The starting design is a 93-residue helical minibinder that rests its first and third helices against a response regulator from Telluribacter, or possibly a single domain of that protein.

Target: MSVTWLLIDDDTDDQYLFSSALHDVNPTLQCVTEISGMSALEKLYKEESFTPEVIFLDLNMRGLDGKQCLSELKKIDRLKEVPIIIYSTSNYPRDISETRELGAAGYIVKPTGFTEIVKTIYSLLEKPIRNTSYFFSDSSSSLCSPTQ

Starting binder: DEERSRRELRRRVEFLMREFREELRERLRERIEEAGGGEEERREIAREIFRQIFQRLFDKVMELAQDRNEEDKEKAIAILRYGKKRILRKLRQ

This is the structural model for those sequences.
């Protein structure tokens, strides 16, 4: 079985760049993408052997919104140890606090460019992602910096 | 090889995106310092400046990618669309 990341995001460019960045950092990891919360939930309920190591979830999606999707994902028993990380353009404190209260393991504000996506993924792979150790990442002001 | 060449194209596109962001930031600073106004006027100024300089960025990126295979061209365009979306969202704040 290969190690798999799940990205739930209705924007195909965001899916493509995230998958490309993951491949650049570690080509042995698989990134499964779903275009909606509903399609992700259907896959997870239909395919009981599918258990991603981590889930990245966009908040601003058509249909089932990201917070509703987060709540539904937390109800799936086999996913109870799977960290769910918010990956959103929003940096509003309410979105951060509400998703943390709903059980998100972390919050990443979508970076402004591809290089910063690569750096973000690299740092995620340097540390175990856990449900019990919350983190927040917002690199939106910088693309390339020696201090980062 | 192809992977190294692909990474080099991505680096060049990101460099052009960085130059564009710096030019946008500088022109916004200059225009806002000269003009007073509410948030709505500032947003309109920002969108106008964005339109004025984004076309140059697009043209430069398409020139960089013109001799690449379709997959590499699509990635270059995706980087531009992502950057455009992210910048326009920040300008609405």
């Amino acid at each position: 079985m290969s190690v798999t990341w799940l990205l739930i995001d209705d924007d195909t460019d965001d899916q493509y760049l995230f998958s490309s960045a993951l491949h650049d950092v570690n080509p042995t990891l698989q990134c499964v993408t779903e275009i909606s919360g509903m399609s992700a939930l259907e896959k997870l309920y239909k395919e009981e052997s599918f258990t991603p190591e981590v889930i990245f979830l966009d908040l601003n999606m058509r249909g089932l919104d990201g917070k509703q999707c987060l709540s539904e994902l937390k109800k799936i028993d086999r996913l109870k140890e799977v960290p769910i990380i918010i990956y959103s353009t929003s940096n509003y404190p309410r979105d951060i606090s509400e998703t943390r209260e709903l059980g998100a393991a972390g919050y990443i504000v979508k970076p402004t460019g591809f290089t910063e996506i690569v750096k973000t993924i690299y740092s995620l792979l340097e540390k175990p992602i856990r449900n019990t150790s919350y983190f927040f990442s917002d690199s939106s002001s910088s693309l390339c910096s020696p201090t980062q | 090889d192809e992977e190294r060449s692909r990474r080099e194209l991505r680096r060049r596109v990101e460099f052009l995106m960085r130059e564009f962001r710096e030019e946008l930031r500088e022109r916004l600073r200059e225009r806002i310092e000269e003009a007073g106004g509410g948030e709505e006027e500032r947003r309109e100024i920002a969108r106008e400046i964005f339109r004025q300089i984004f076309q140059r960025l697009f043209d430069k990126v398409m020139e960089l990618a013109q001799d690449r295979n379709e997959e590499d061209k699509e990635k270059a365009i995706a980087i531009l669309r992502y950057g455009k979306k992210r910048i326009l969202r920040k300008l609405r704040q």

Helix 3 supplies most of the interface. Its Lys75 and Ala78 lie against target Tyr16, Ile79 touches target Phe114, and Tyr82 settles between target Leu17, Ile117 and the loop around Pro111. Binder Arg81 and Lys85 pair with target aspartates, while Arg86 and Arg89 reach the loops bearing target Lys110 and Thr89. From helix 1, Arg10 and Glu14 meet target Phe114, and Arg21 hydrogen-bonds to the backbone of target Thr112.

The structures are computed, and every gain or loss of binding described here is a prediction rather than a measurement. Each variant is built on the incumbent, the best design so far, and compared with it.

## Variant 1: position 75

Binder Lys75 to Leu lowers predicted affinity. In helix 3, the lysine lies against target Tyr16 and hydrogen-bonds to target Ser20. Leucine is greasy enough for an aromatic neighbour but has no polar tip for the serine, which may account for the loss. The variant cannot be placed reliably on the target, and the starting design stays.

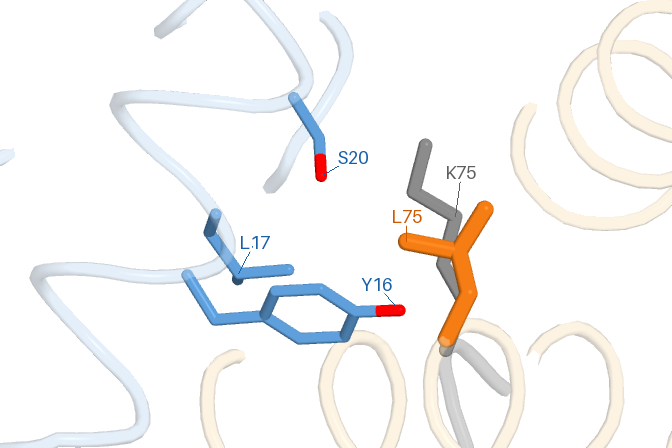
Binder Lys75 to Leu near target Tyr16, Leu17 and Ser20, with the old side chain gray, the new one orange and target residues blue. Only one of the repeated predictions is pictured each time, with dashes for its possible hydrogen bonds; the discussion ignores those that don't recur across predictions.

## Variant 2: positions 21 and 71

With binder Arg21 to Tyr and Glu71 to Ile, computed binding goes down. Arg21, in helix 1, donates a hydrogen bond to the backbone of target Thr112 and touches target Leu143, whereas Glu71, in helix 3, only grazes target Tyr16. A rigid ring may be unable to copy the arginine's reach, but the variant's placement is uncertain and either mutation could be responsible. Neither is kept.

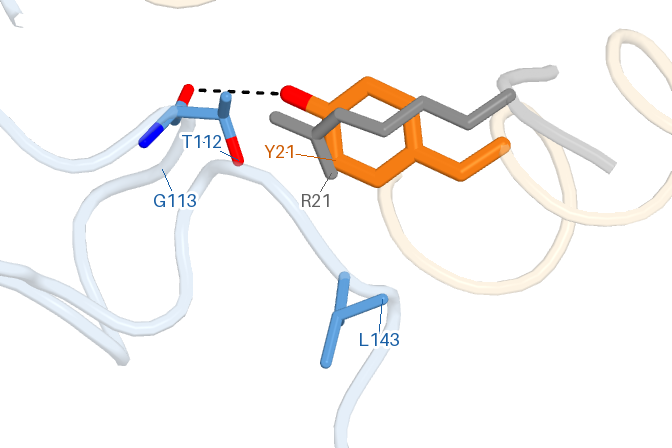
Binder Arg21 to Tyr, with target Thr112, Gly113 and Leu143.

## Variant 3: position 10

Changing binder Arg10 to Ala raises predicted affinity. This helix 1 residue gives up its salt bridge to target Asp24 but still rests on target Phe114. Binder Arg7 now contacts Asp24, and binder Glu3 hydrogen-bonds to target His23, although binder Arg81 no longer packs against target Asp13. An exposed salt bridge often earns little, and a methyl group may let the helix settle more comfortably beside the phenyl ring. Ala10 enters the incumbent.

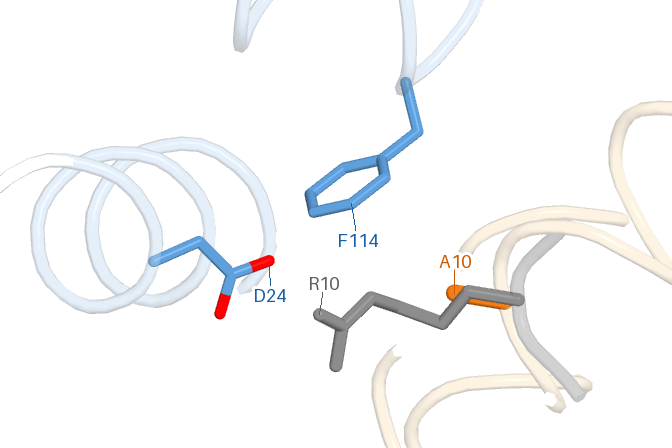
Binder Arg10 to Ala beside target Asp24 and Phe114.

## Variant 4: positions 14 and 87

The variant combining binder Glu14 to Asp with Ile87 to Thr is superior by the score. Glu14, in helix 1, hydrogen-bonds to the backbone of target Phe114 but brings its charge close to target Glu116. The shorter aspartate keeps that bond, escapes the like charge, and adds hydrogen bonds to the backbone and side chain of target Thr115. This resembles a carboxylate capping the exposed amides at the start of a helix.

Elsewhere, binder Arg81 regains its packing on target Asp13, and the Glu3 bond disappears. Position 87, in helix 3, has no lasting contact in either form. The aspartate is the likelier cause, though it is not tested alone, and both mutations are carried forward.

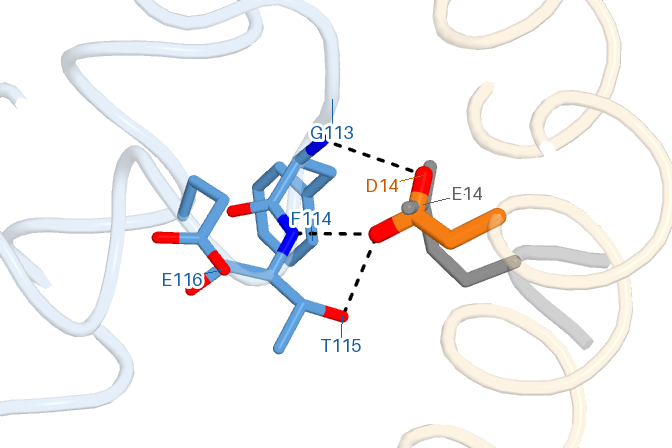
Binder Glu14 to Asp, with target Gly113, Phe114, Thr115 and Glu116.

## Variant 5: position 93

Binder Gln93 to Asn leaves computed binding about level. The glutamine at the chain's end has no stable partner, and the asparagine merely brushes target Tyr92. Exchanging similar amides so far out plausibly matters little, and the incumbent stands.

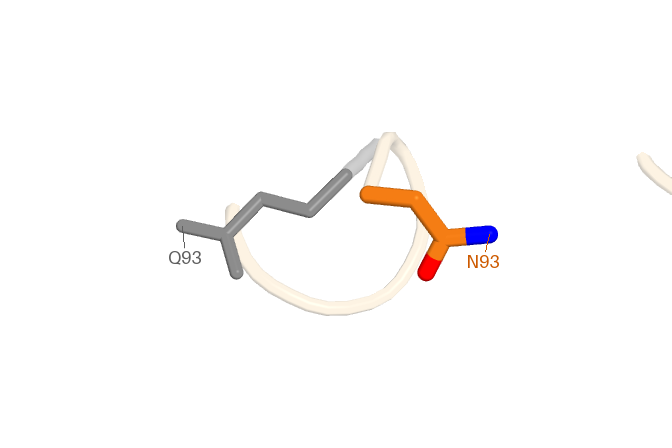
Binder Gln93 to Asn, with no target residue near enough to draw.

## Variant 6: positions 7 and 75

When binder Arg7 to His accompanies Lys75 to Asn, predicted affinity falls sharply. In the incumbent, Arg7 of helix 1 hydrogen-bonds to the backbone of target Asp24. Lys75 now spans target Tyr16 and Phe114, bonds to Ser20 and forms a salt bridge with Asp24. Both replacements are shorter and largely uncharged, so they may withdraw support from the same acidic site. No dependable arrangement emerges to test this, and the pair is dropped.

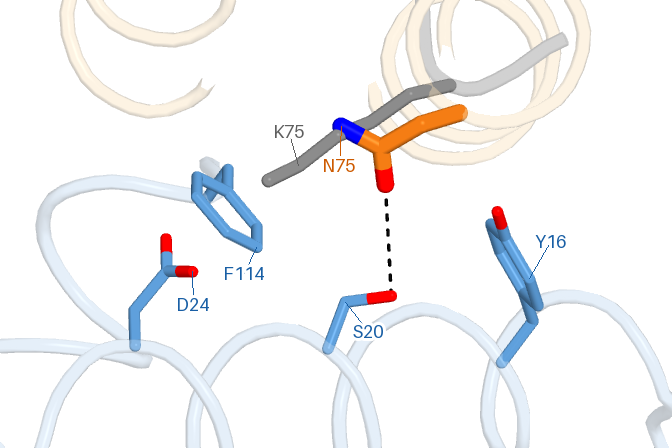
Binder Lys75 to Asn, with target Tyr16, Ser20, Asp24 and Phe114.

## Variant 7: positions 71 and 78

Binder Glu71 to Tyr together with Ala78 to Tyr is inferior by the score. Tyr71 only skims target Tyr16 and Ser20. At position 78, in helix 3, alanine sits against target Tyr16 and Leu17, and tyrosine extends this contact to target Asp13. The added contact brings no net benefit, and the structure does not show which ring is unfavorable. Both are discarded.

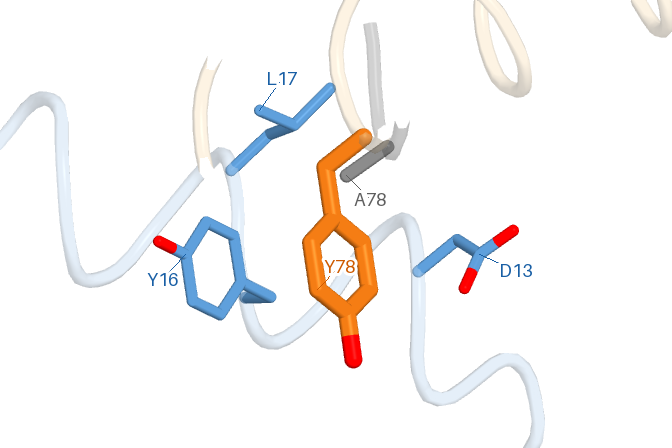
Binder Ala78 to Tyr against target Asp13, Tyr16 and Leu17.

## Variant 8: position 86

Computed binding goes up with binder Arg86 to Leu. The arginine, in helix 3, touches target Thr89 and hydrogen-bonds to the backbone of target Lys110 and Pro111. Leucine forfeits those bonds and lies against target Thr89 and Thr112. Threonine methyl groups offer a modest nonpolar surface, and covering it may cost less than stripping water from a guanidinium group. Although binder Lys85 now lies near the like charge of target Lys110, this variant becomes the incumbent.

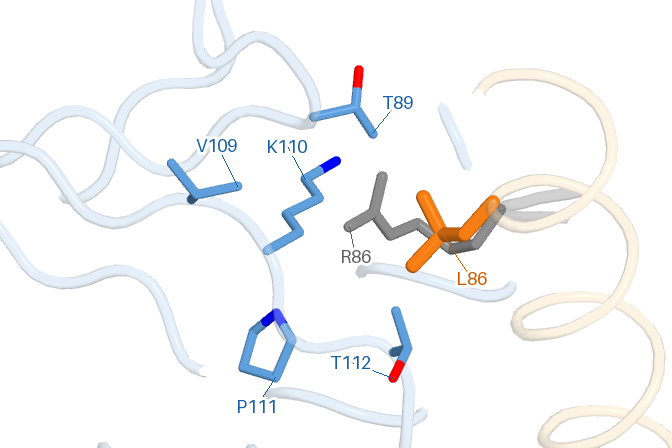
Binder Arg86 to Leu, with target Thr89, Val109, Lys110, Pro111 and Thr112.

## Variant 9: positions 78 and 89

Binder Ala78 to Glu plus Arg89 to Lys brings a steep fall in predicted affinity. Glutamate would put a charge against target Tyr16 and Leu17, close to the acidic target Asp13. Lysine keeps the charge of Arg89, farther along helix 3, but may alter its hydrogen bond to target Thr89. The glutamate looks the harsher change, though without a trustworthy structure or a separate test this remains an inference. The incumbent is retained.

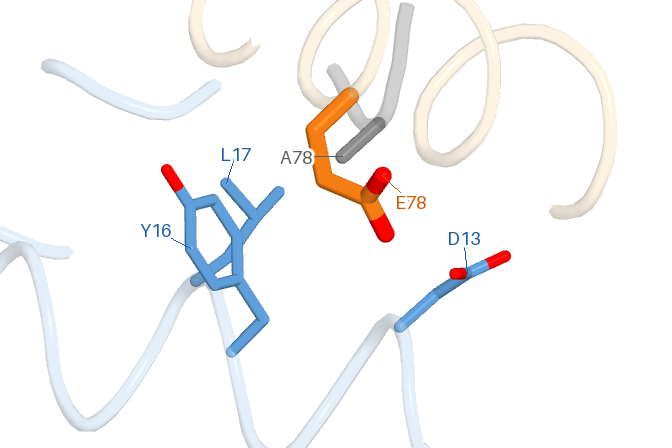
Binder Ala78 to Glu near target Asp13, Tyr16 and Leu17.

## Variant 10: position 21

Replacing binder Arg21 with His sends computed binding down. The arginine hydrogen-bonds to target Thr112, while histidine finds no steady partner, and a new contact between binder Tyr82 and target Lys110 does not compensate. As with the earlier tyrosine, a ring seems a poor substitute for a long, flexible donor. Arg21 stays.

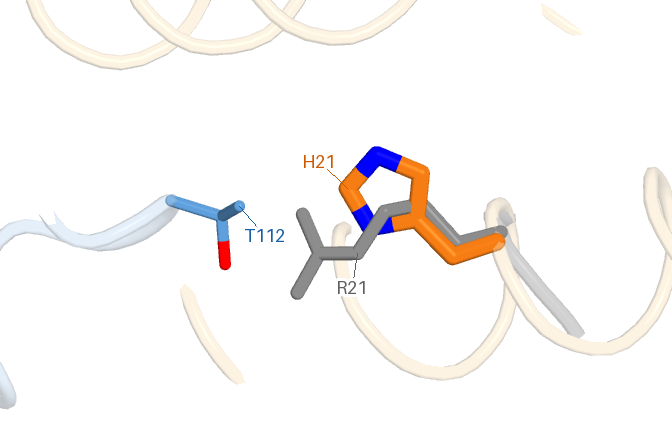
Binder Arg21 to His, with target Thr112.

## Variant 11: positions 86 and 89

Predicted affinity is essentially unchanged by binder Leu86 to Ala with Arg89 to Leu. Ala86 still touches target Thr112 but loses target Thr89. Leu89 lies against that threonine without the arginine's hydrogen bond, and binder Lys85 is no longer close to target Lys110. This end of helix 3 appears to accept nonpolar contact in several forms, although opposing effects could be cancelling. The pair is not adopted.

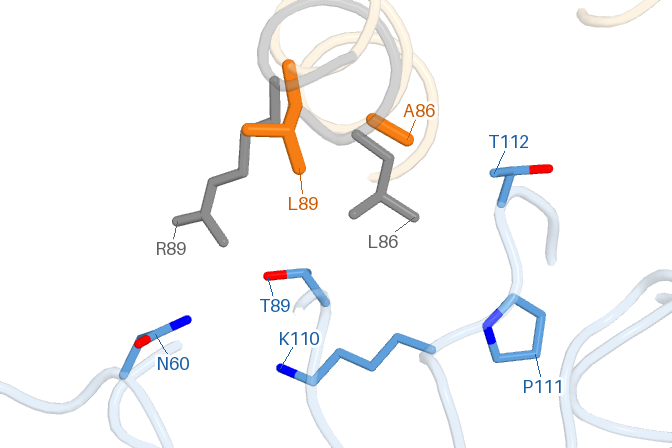
Binder Leu86 to Ala and Arg89 to Leu, with target Asn60, Thr89, Lys110, Pro111 and Thr112.

## Variant 12: positions 14 and 78

A variant carrying binder Asp14 to Asn and Ala78 to His is far inferior by the score. Asparagine trades the carboxylate for a neutral amide, probably a weaker partner for the backbone of target Phe114 and Thr115. Histidine brings a polar ring to the spot where alanine meets target Tyr16 and Leu17. Either could disrupt the fit, and the modelled complex is too uncertain to distinguish them. Neither survives.

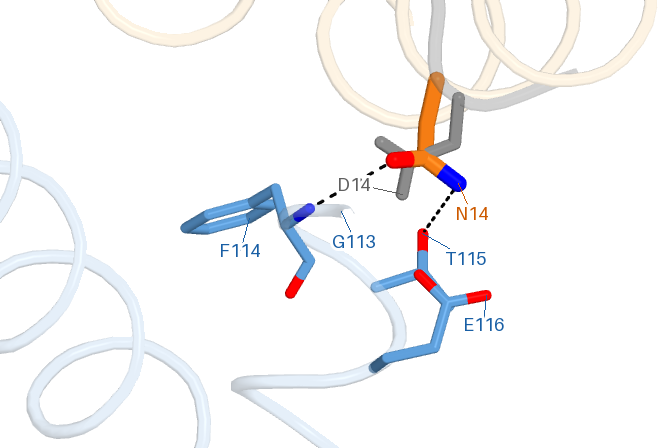
Binder Asp14 to Asn beside target Gly113, Phe114, Thr115 and Glu116.

## Variant 13: positions 75 and 89

Under binder Lys75 to Glu and Arg89 to Thr, computed binding goes down steeply. Reversing the charge at 75 would turn the salt bridge with target Asp24 into repulsion, and the short threonine may not reach target Thr89. No reliable binding geometry is found. Because Arg89 was replaceable in variant 11, while every variant lacking Lys75 fares worse, the charge reversal is the stronger suspect. The incumbent holds.

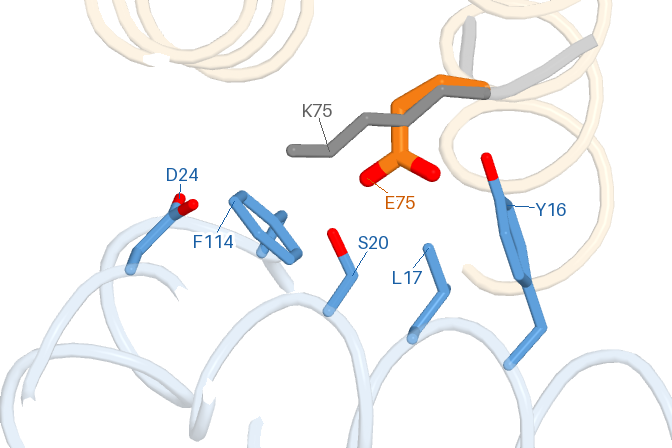
Binder Lys75 to Glu, with the variant laid onto the earlier design's pose near target Tyr16, Leu17, Ser20, Asp24 and Phe114.

## Variant 14: position 22

Binder Glu22 to Gln makes no appreciable difference to predicted affinity. Neither side chain at this helix 1 position engages the target consistently, so its charge appears unimportant. Glu22 remains.

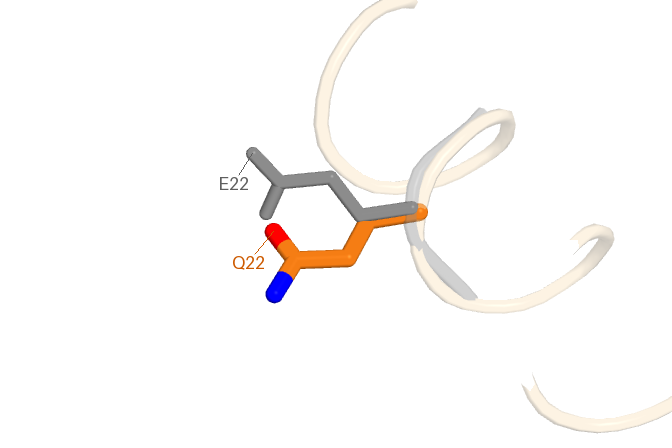
Binder Glu22 to Gln, with no target residue close enough to show.

## Variant 15: position 71

On its own, binder Glu71 to Tyr lowers predicted affinity. The glutamate grazes target Tyr16, and the ring only brushes Tyr16 and Ser20, so the contacts do not explain the loss. The result does suggest that Tyr71 could account for the decline in variant 7, leaving the effect of Tyr78 unresolved. The mutation is set aside.

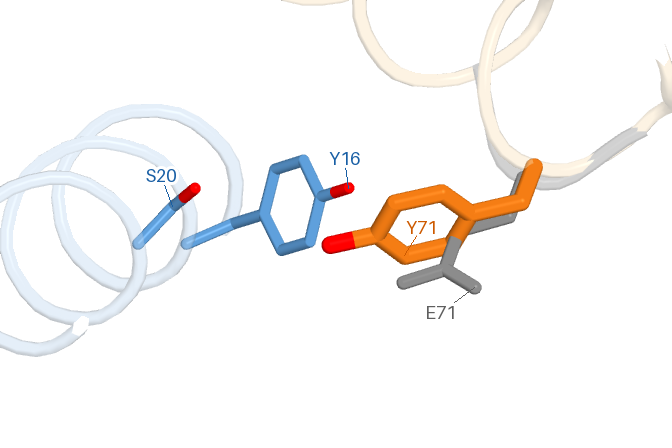
Binder Glu71 to Tyr near target Tyr16 and Ser20.

## Variant 16: position 83

Computed binding drops a long way with binder Gly83 to Ser. Both residues make only glancing contact with target Thr112, which offers no clear explanation. Helix 3 may have no room for a side chain here, either against the target loop or within the binder's own fold. Glycine is kept.

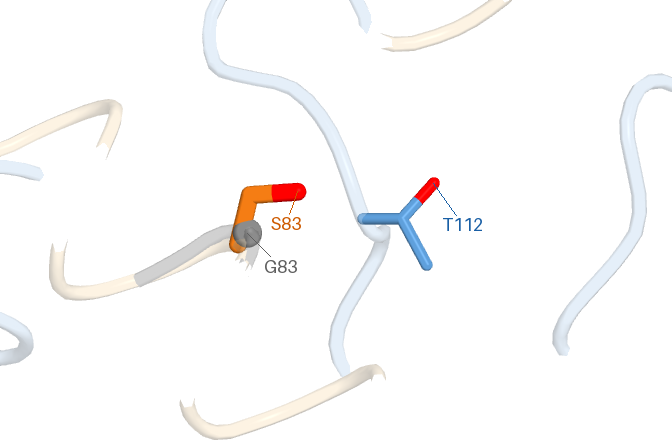
Binder Gly83 to Ser beside target Thr112.

## Variant 17: positions 18 and 74

Binder Arg18 to Glu with Glu74 to Arg raises predicted affinity. Position 18, in helix 1, has no persistent target contact before or after. In helix 3, Glu74 scarcely reaches target Tyr16, whereas arginine lies against it, as a flat, cationic group often does with an aromatic ring. Binder Arg21 also gains a backbone hydrogen bond to target Thr112 and Ala78 reaches target Asp13, while binder Tyr82 loses touch with Thr112. Arg74 offers the more visible explanation, but the mutations are tested only together, and both are kept.

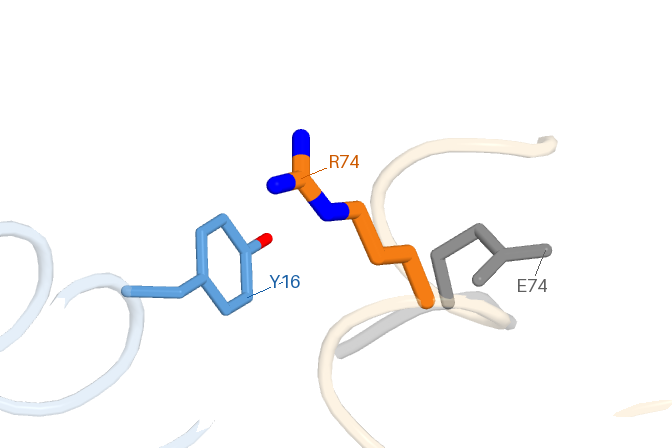
Binder Glu74 to Arg, with target Tyr16.

## What the target asks of a binder

Variant 17 is the best design overall, with a confidently modelled interface and predicted affinity far above that of the start. It carries Ala10, Asp14, Glu18, Arg74, Leu86 and Thr87.

Final binder: DEERSRRELARRVDFLMEEFREELRERLRERIEEAGGGEEERREIAREIFRQIFQRLFDKVMELAQDRNEEDKRKAIAILRYGKKLTLRKLRQ

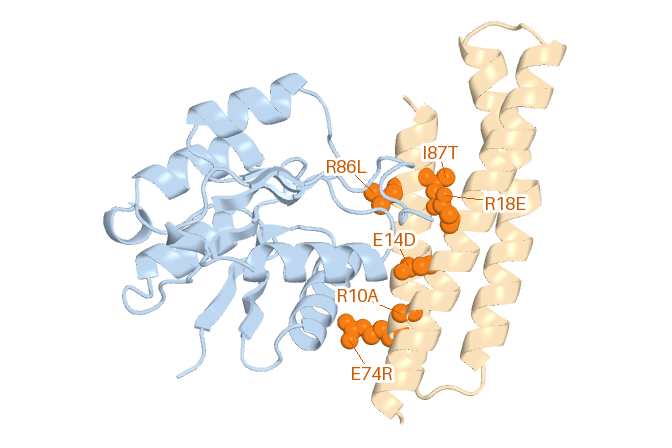
The final complex, with the target pale blue, the binder pale orange and the side chains that differ from the start as orange spheres.

On helix 1, the predictions favor a small residue at 10 against target Phe114, a short carboxylate at 14 for the backbone of target Phe114 and Thr115, and arginine at 21 to reach target Thr112.

On helix 3, they favor lysine at 75, whose stem meets target Tyr16 and Phe114 and whose tip serves Ser20 and Asp24. Alanine at 78 and glycine at 83 are the safest choices, leucine is preferred to arginine at 86, and arginine at 74 probably helps cover target Tyr16. Binder Ile79 and Tyr82 provide the central packing, and Arg81 and Lys85 answer target Asp11, Asp13 and Asp14, though none of these binder positions is varied.

The predictions argue against replacing binder Lys75, putting a ring at 21 or tyrosine at 71, or adding even a serine side chain at 83. Neutralizing binder Asp14 and placing a larger polar residue at 78 are also suspect, but that evidence comes only from paired mutations.